# Shaping a nanobody against a DUF4440 protein

The starting design is a 121-residue nanobody that sets its three CDR loops and part of its framework against a DUF4440 domain-containing protein from *Paramuricea clavata*. All structures and binding effects here are computed, not measured.

Target: MADVKAELQSRVAKLGECFVDKKPEEIINFYTDDCRVLPPGAPAVQGKEALKAFFGAMMKFVEKVDKVENNVLEIISMDGDLATSMNTDTTYDADGKIVVTNKSLTVWKKVDGLWQIHWTAWNGDKAAPTPA

Starting nanobody: QVQLQESGGGLEQPGGSLRLSCATSGVTFGTFGLGWYRQAPGKQRELVATFIFAGTIFYADFVEGRFTISRDNAKNTVYLQMNGLRPEDTAVYYCHALLFDGGYAKAEDYWGQGTQVTVSS

Numbering is sequential along each chain, not by an antibody scheme. Binder F32, F53, F100 and Y104 cover a helical face of the target and the neighbouring P39–V45 loop. Several binder side chains surround target F61, while CDR2 and the framework meet the target's tail, A128–P131. Each mutant is made from, and compared with, the best design so far: the incumbent.

## CDR3 and CDR2 around the helical face

F100N replaces a CDR3 ring that rests on target A53 and A57. Binding is predicted to be greatly weakened, and the starting design stays. The mutant cannot be placed reliably on the target. A short polar amide is probably a poor cover for two alanine methyl groups.

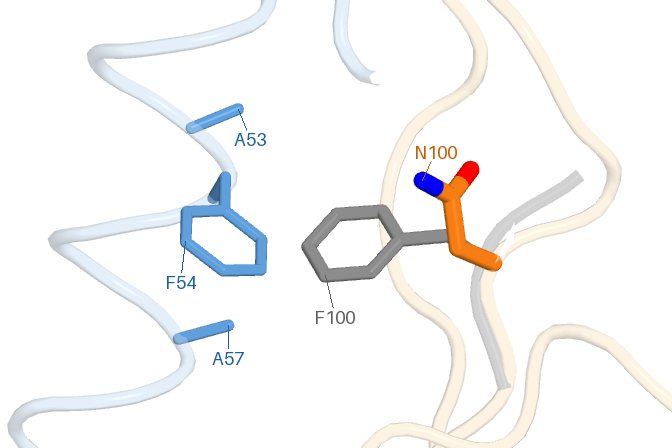
F100N near target A53, F54 and A57, with the old side chain gray, the new one orange and target residues blue. These views use one predicted model apiece and draw its polar contacts as dashes; the text follows the consensus of the predictions, so the two can differ.

G55D/E108Y changes a CDR2 glycine that grazes target A128 and a CDR3 glutamate with no lasting contact. Predicted engagement intensifies, making this the incumbent. D55 hydrogen-bonds to the backbone of target G124, Y108 finds no steady partner, and binder Y104 leaves target A44. The new bond is a plausible cause, though neither substitution is tested alone.

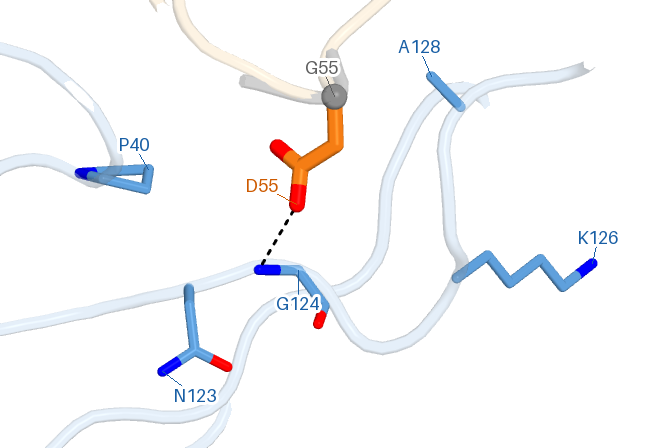
G55D among target P40, N123, G124, K126 and A128.

F53R replaces a CDR2 ring nestled among target P39, P40, A42, F54, M58 and W122. This variant is expected to bind far more weakly than the incumbent. No dependable binding arrangement emerges, presumably because burying a charge in this nonpolar pocket is costly.

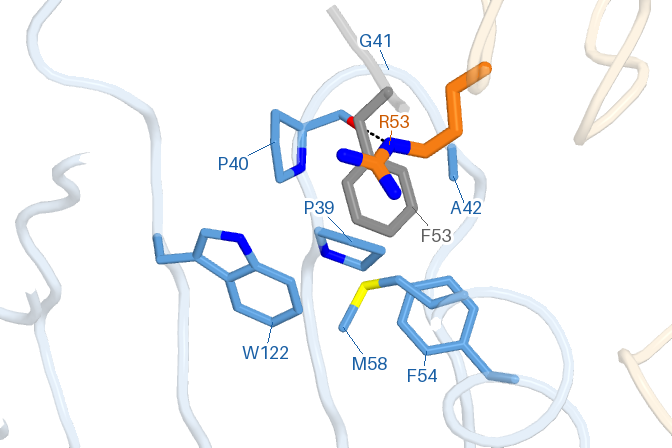
F53R with target P39, P40, F54, M58 and W122.

F53I/G102F changes the same ring and a CDR3 glycine that skims target P43 and A44. With both made, the nanobody is predicted to bind worse. I53 keeps only target P40, F54 and M58, while F102 lies against target P43 and V45. Binder D109 gains a salt bridge to target K60, but binder D55 and Y104 lose their hydrogen bonds to the target backbone. The losses may outweigh the gains.

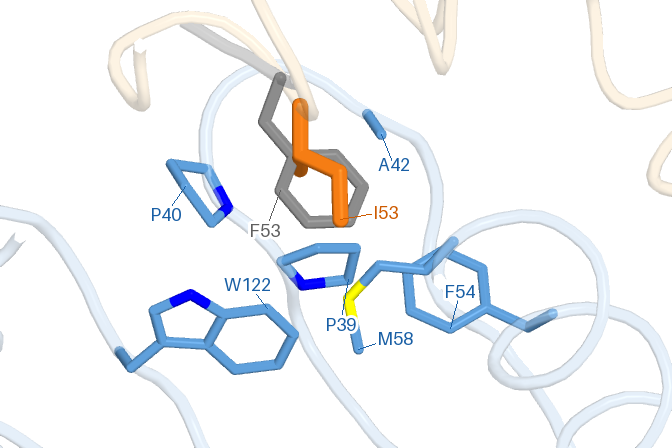
F53I with target P39, P40, F54, M58 and W122.

T56P/F58Y alters two CDR2 residues, the threonine lying on target V100 and the phenylalanine on target V62 and V99. Modelled binding is diminished. P56 still meets V100, but Y58 only brushes target F61 and V62. Proline may strain the backbone, or the added hydroxyl may suit this nonpolar patch poorly.

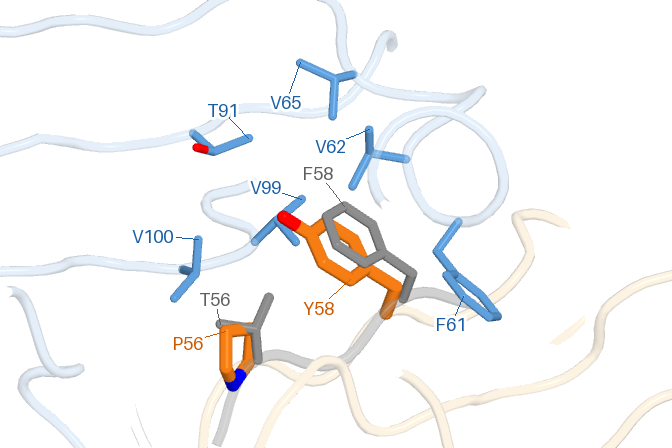
T56P/F58Y near target F61, V62, V99 and V100.

F53L puts leucine in place of the ring that spans the target pocket from P39 to W122. In its presence, computed binding appears enhanced, and the substitution is carried forward. L53 contacts just P39, P40 and F54 of the target, while binder F100 gains target F54. Leucine may fit more comfortably and let its neighbours settle, despite touching less.

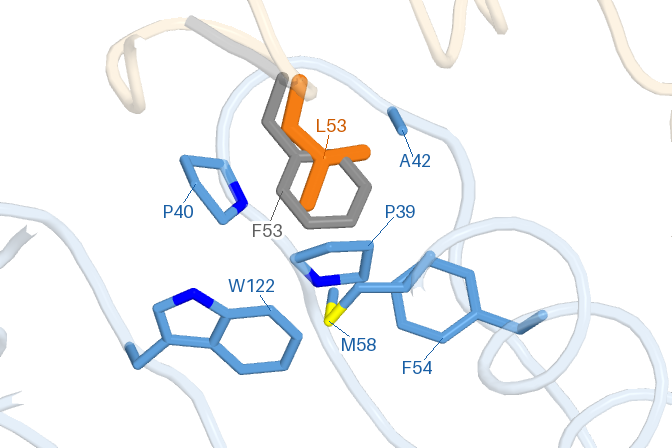
F53L with target P39, P40, F54, M58 and W122.

## The pocket and the target's P39–V45 loop

L53I/Y104L changes that leucine and the CDR3 tyrosine, which lies on target P43, V45, A50 and F54 and hydrogen-bonds to the P43 backbone. The prediction is much weaker binding. I53 touches target P40, F54 and W122, L104 holds no steady contact, and binder D55 loses its backbone partner. Removing the tyrosine probably matters, but isoleucine may share the blame.

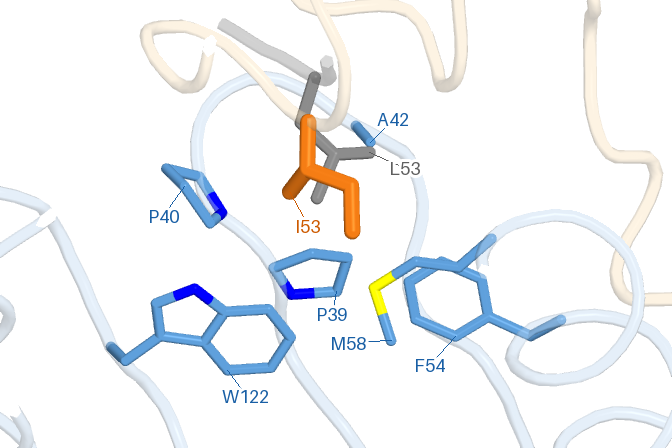
L53I with target P39, P40, F54 and W122.

L53F/T56P replaces the leucine on target P39, P40 and F54 and the threonine on target V100. Engagement likely fades, according to the prediction. F53 regains target A42 and M58 and P56 keeps V100, but binder A54 leaves target P40. Undoing the favourable leucine plausibly contributes, while proline's share is unclear.

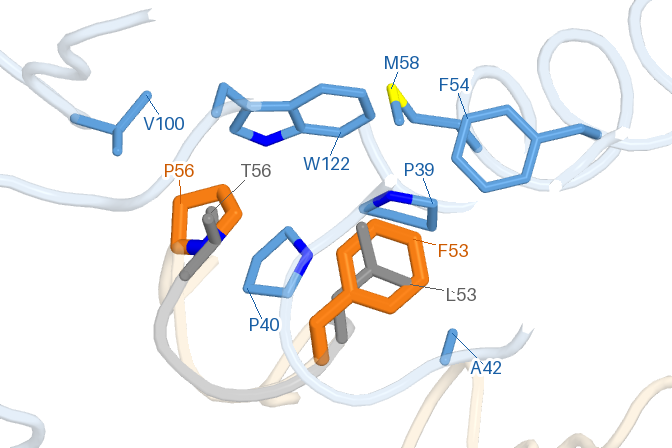
L53F/T56P with target P39, P40, F54, M58 and V100.

G30R/Y104Q changes a CDR1 glycine at the fringe of target G41–P43, along with the tyrosine bonded to target P43. The variant is expected to show weaker binding than the incumbent. R30 reaches P43, but Q104 has no stable partner, and binder F100 leaves target A57. Glutamine probably cannot stand in for a broad ring.

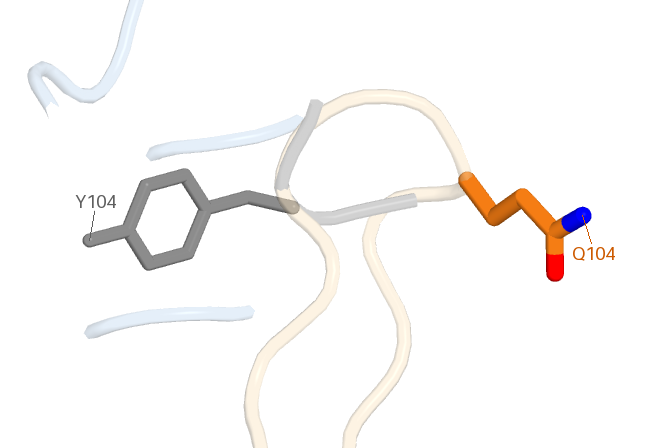
Y104Q, with the old binder overlaid on the new pose and no target residue near enough to draw.

G30A/Y104N puts smaller residues at those same two sites beside target P43. If both are made, predicted binding is worse. A30 rests on target A42 and P43, N104 makes no lasting contact, and binder F100 again loses target A57. The extra CDR1 contact apparently does not make up for the missing tyrosine.

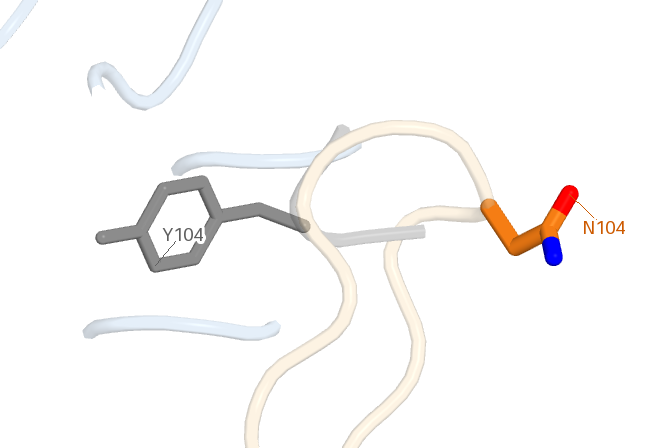
Y104N, with the old binder overlaid on the new pose and no target residue within drawing range.

L53V/T56I changes the pocket leucine and the threonine on target V100. Computed binding is diminished. I56 keeps that contact, while V53 holds target P40 and F54 but not P39, and binder D55 loses its bond to target G124. Valine may be too short or branch too near the backbone, though its effect is not isolated.

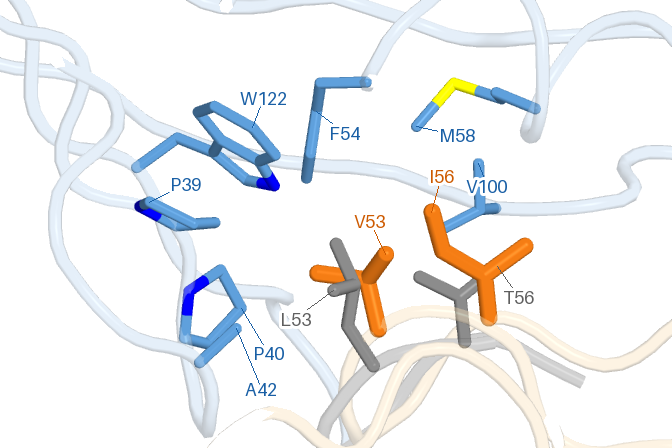
L53V/T56I with target P39, P40, F54 and V100.

G30N/Y104F alters the glycine bordering target G41–P43 and removes the hydroxyl from the tyrosine bonded to target P43. With this pair, modelled binding appears sharply diminished. N30 touches P43, and F104 keeps the ring's packing but not the hydrogen bond. That bond may matter, yet the contacts do not explain why this mutant fares worse than those with glutamine or asparagine at 104.

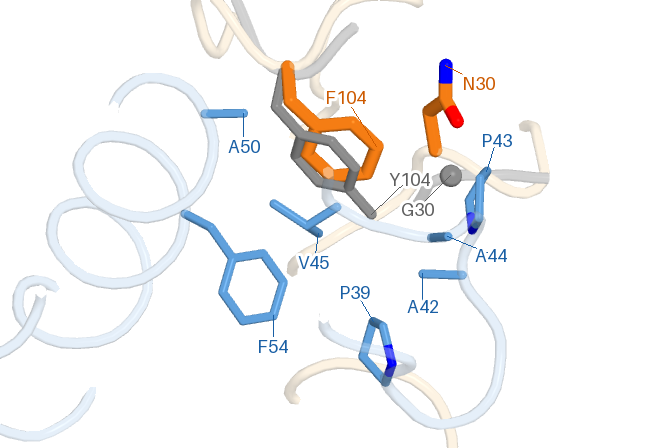
G30N/Y104F near target P43, V45, A50 and F54.

L53Y places a phenol where leucine meets target P39, P40 and F54. The predicted result is weakened binding. Y53 touches target P40, F54 and W122, while binder D55 and R71 lose their hydrogen bonds to target G124 and P129. The longer, polar-tipped side chain may push the binder out of register.

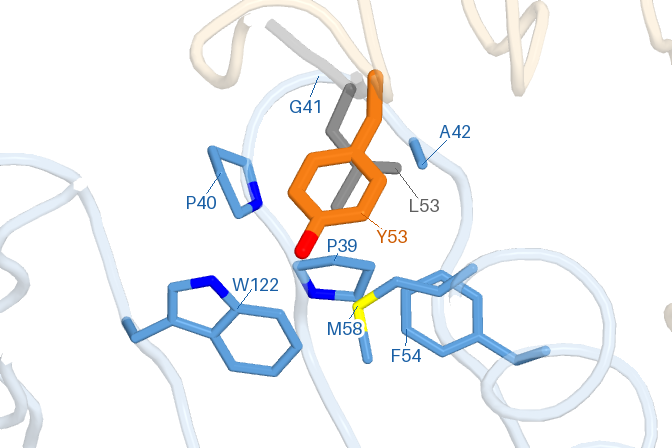
L53Y with target P39, P40, F54 and W122.

## The target's tail, Q46 and F61

D55S/G103N replaces the aspartate bonded to target G124 and a CDR3 glycine that just reaches target A50. Engagement is predicted to intensify, and this becomes the incumbent. S55 hydrogen-bonds to the backbone of target K126 and lies against A127 and A128. N103 rests on target Q46 and bonds to its backbone. These gains seem to outweigh packing lost by binder L53 and F100, though neither substitution can be credited alone.

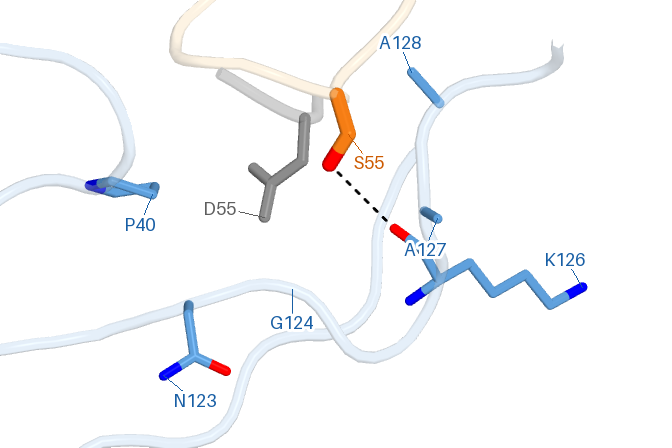
D55S near target G124, K126, A127 and A128.

G33A/F58I changes a CDR1 glycine with no steady contact and the ring now lying on target F61, V62, V65 and V99. The variant is expected to bind more strongly and takes over as incumbent. A33 meets target F61, whereas I58 only skims its patch. The added methyl may fill a gap or stiffen CDR1, but the two effects are not separated.

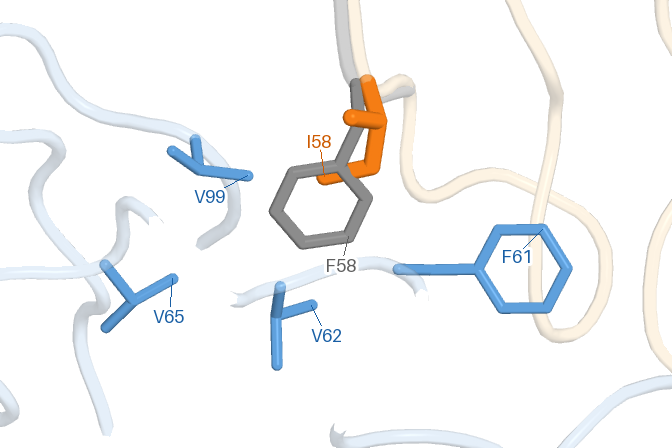
F58I beside target F61, V62, V65 and V99.

F32W/S55R enlarges the CDR1 ring on target F54, A57, M58 and F61, and the serine that now rests only on target A128. With both made, the nanobody is predicted to bind worse. The new residues keep those partners, but binder L53, A54 and T56 lose target P39, P40 and V100, respectively. Extra bulk may lift CDR2 away.

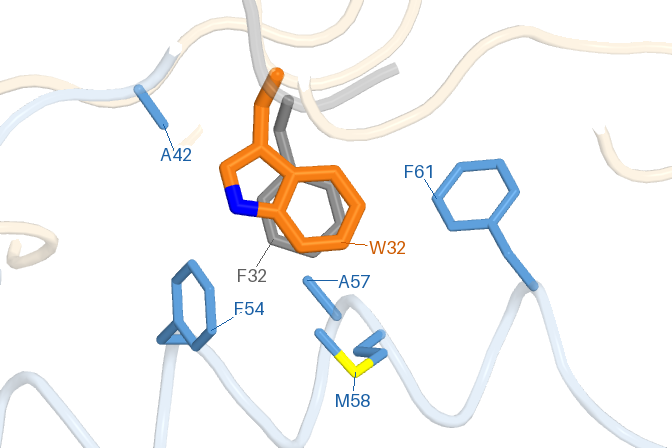
F32W against target F54, A57, M58 and F61.

T31L/N103E changes a CDR1 threonine that grazes target G41 and A42, and the asparagine bonded to target Q46. Modelled binding is diminished. L31 hardly reaches the target, E103 has no steady contact, and binder Y104 loses its hold on target P43. Glutamate's side chain cannot donate a hydrogen bond as asparagine's can, which may unsettle CDR3.

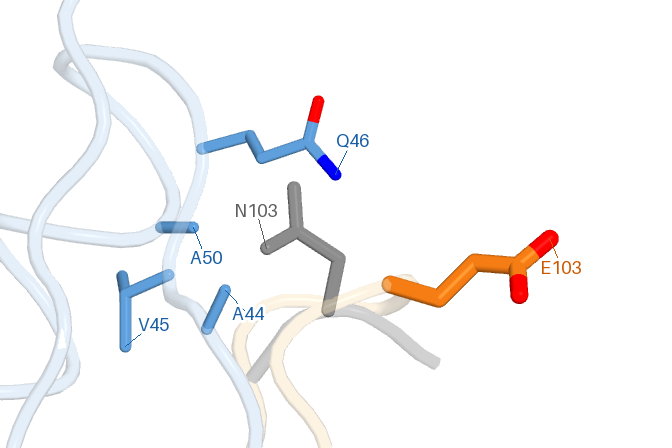
N103E near target A44, V45, Q46 and A50.

## The whole interface

The best design carries G33A/F53L/G55S/F58I/G103N/E108Y. It is predicted to bind far better than the start, and its interface is modelled with confidence.

Final nanobody: QVQLQESGGGLEQPGGSLRLSCATSGVTFGTFALGWYRQAPGKQRELVATFILASTIIYADFVEGRFTISRDNAKNTVYLQMNGLRPEDTAVYYCHALLFDGNYAKAYDYWGQGTQVTVSS

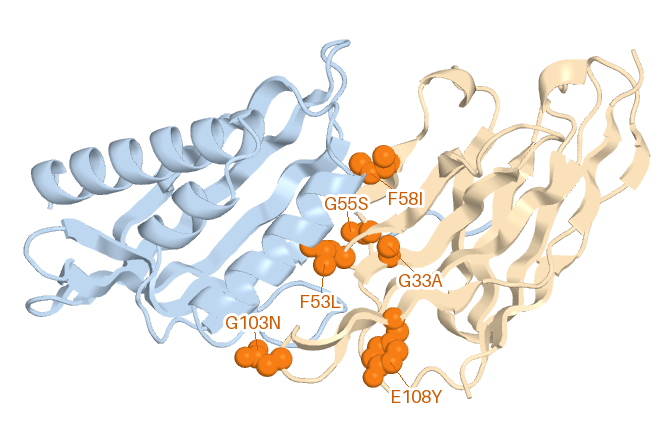
The final complex, with the target pale blue, the binder pale orange and side chains that differ from the start as orange spheres.

The predictions favor nonpolar cover of the target's helical face: binder F32 across target F54, A57, M58 and F61, binder F100 on target A57, and binder A33, T50, I52 and L98 around target F61. At binder position 53, leucine beats phenylalanine, tyrosine fares worse and arginine far worse. Isoleucine and valine there appear only in losing pairs. Position 58 can do without a ring, at least alongside A33.

Around that core, the predictions favor hydrogen bonds to the target's backbone: binder Y104 to P43, binder N103 to Q46, and binder R71, through its own backbone, to P129. A small polar serine at binder position 55 sits well against the tail.

They argue against charge in the pocket, asparagine at binder position 100 and, on evidence from paired substitutions only, replacing Y104, putting proline at 56 or enlarging 32 and 55 together. This target appears to want side chains that fit closely without displacing their neighbours.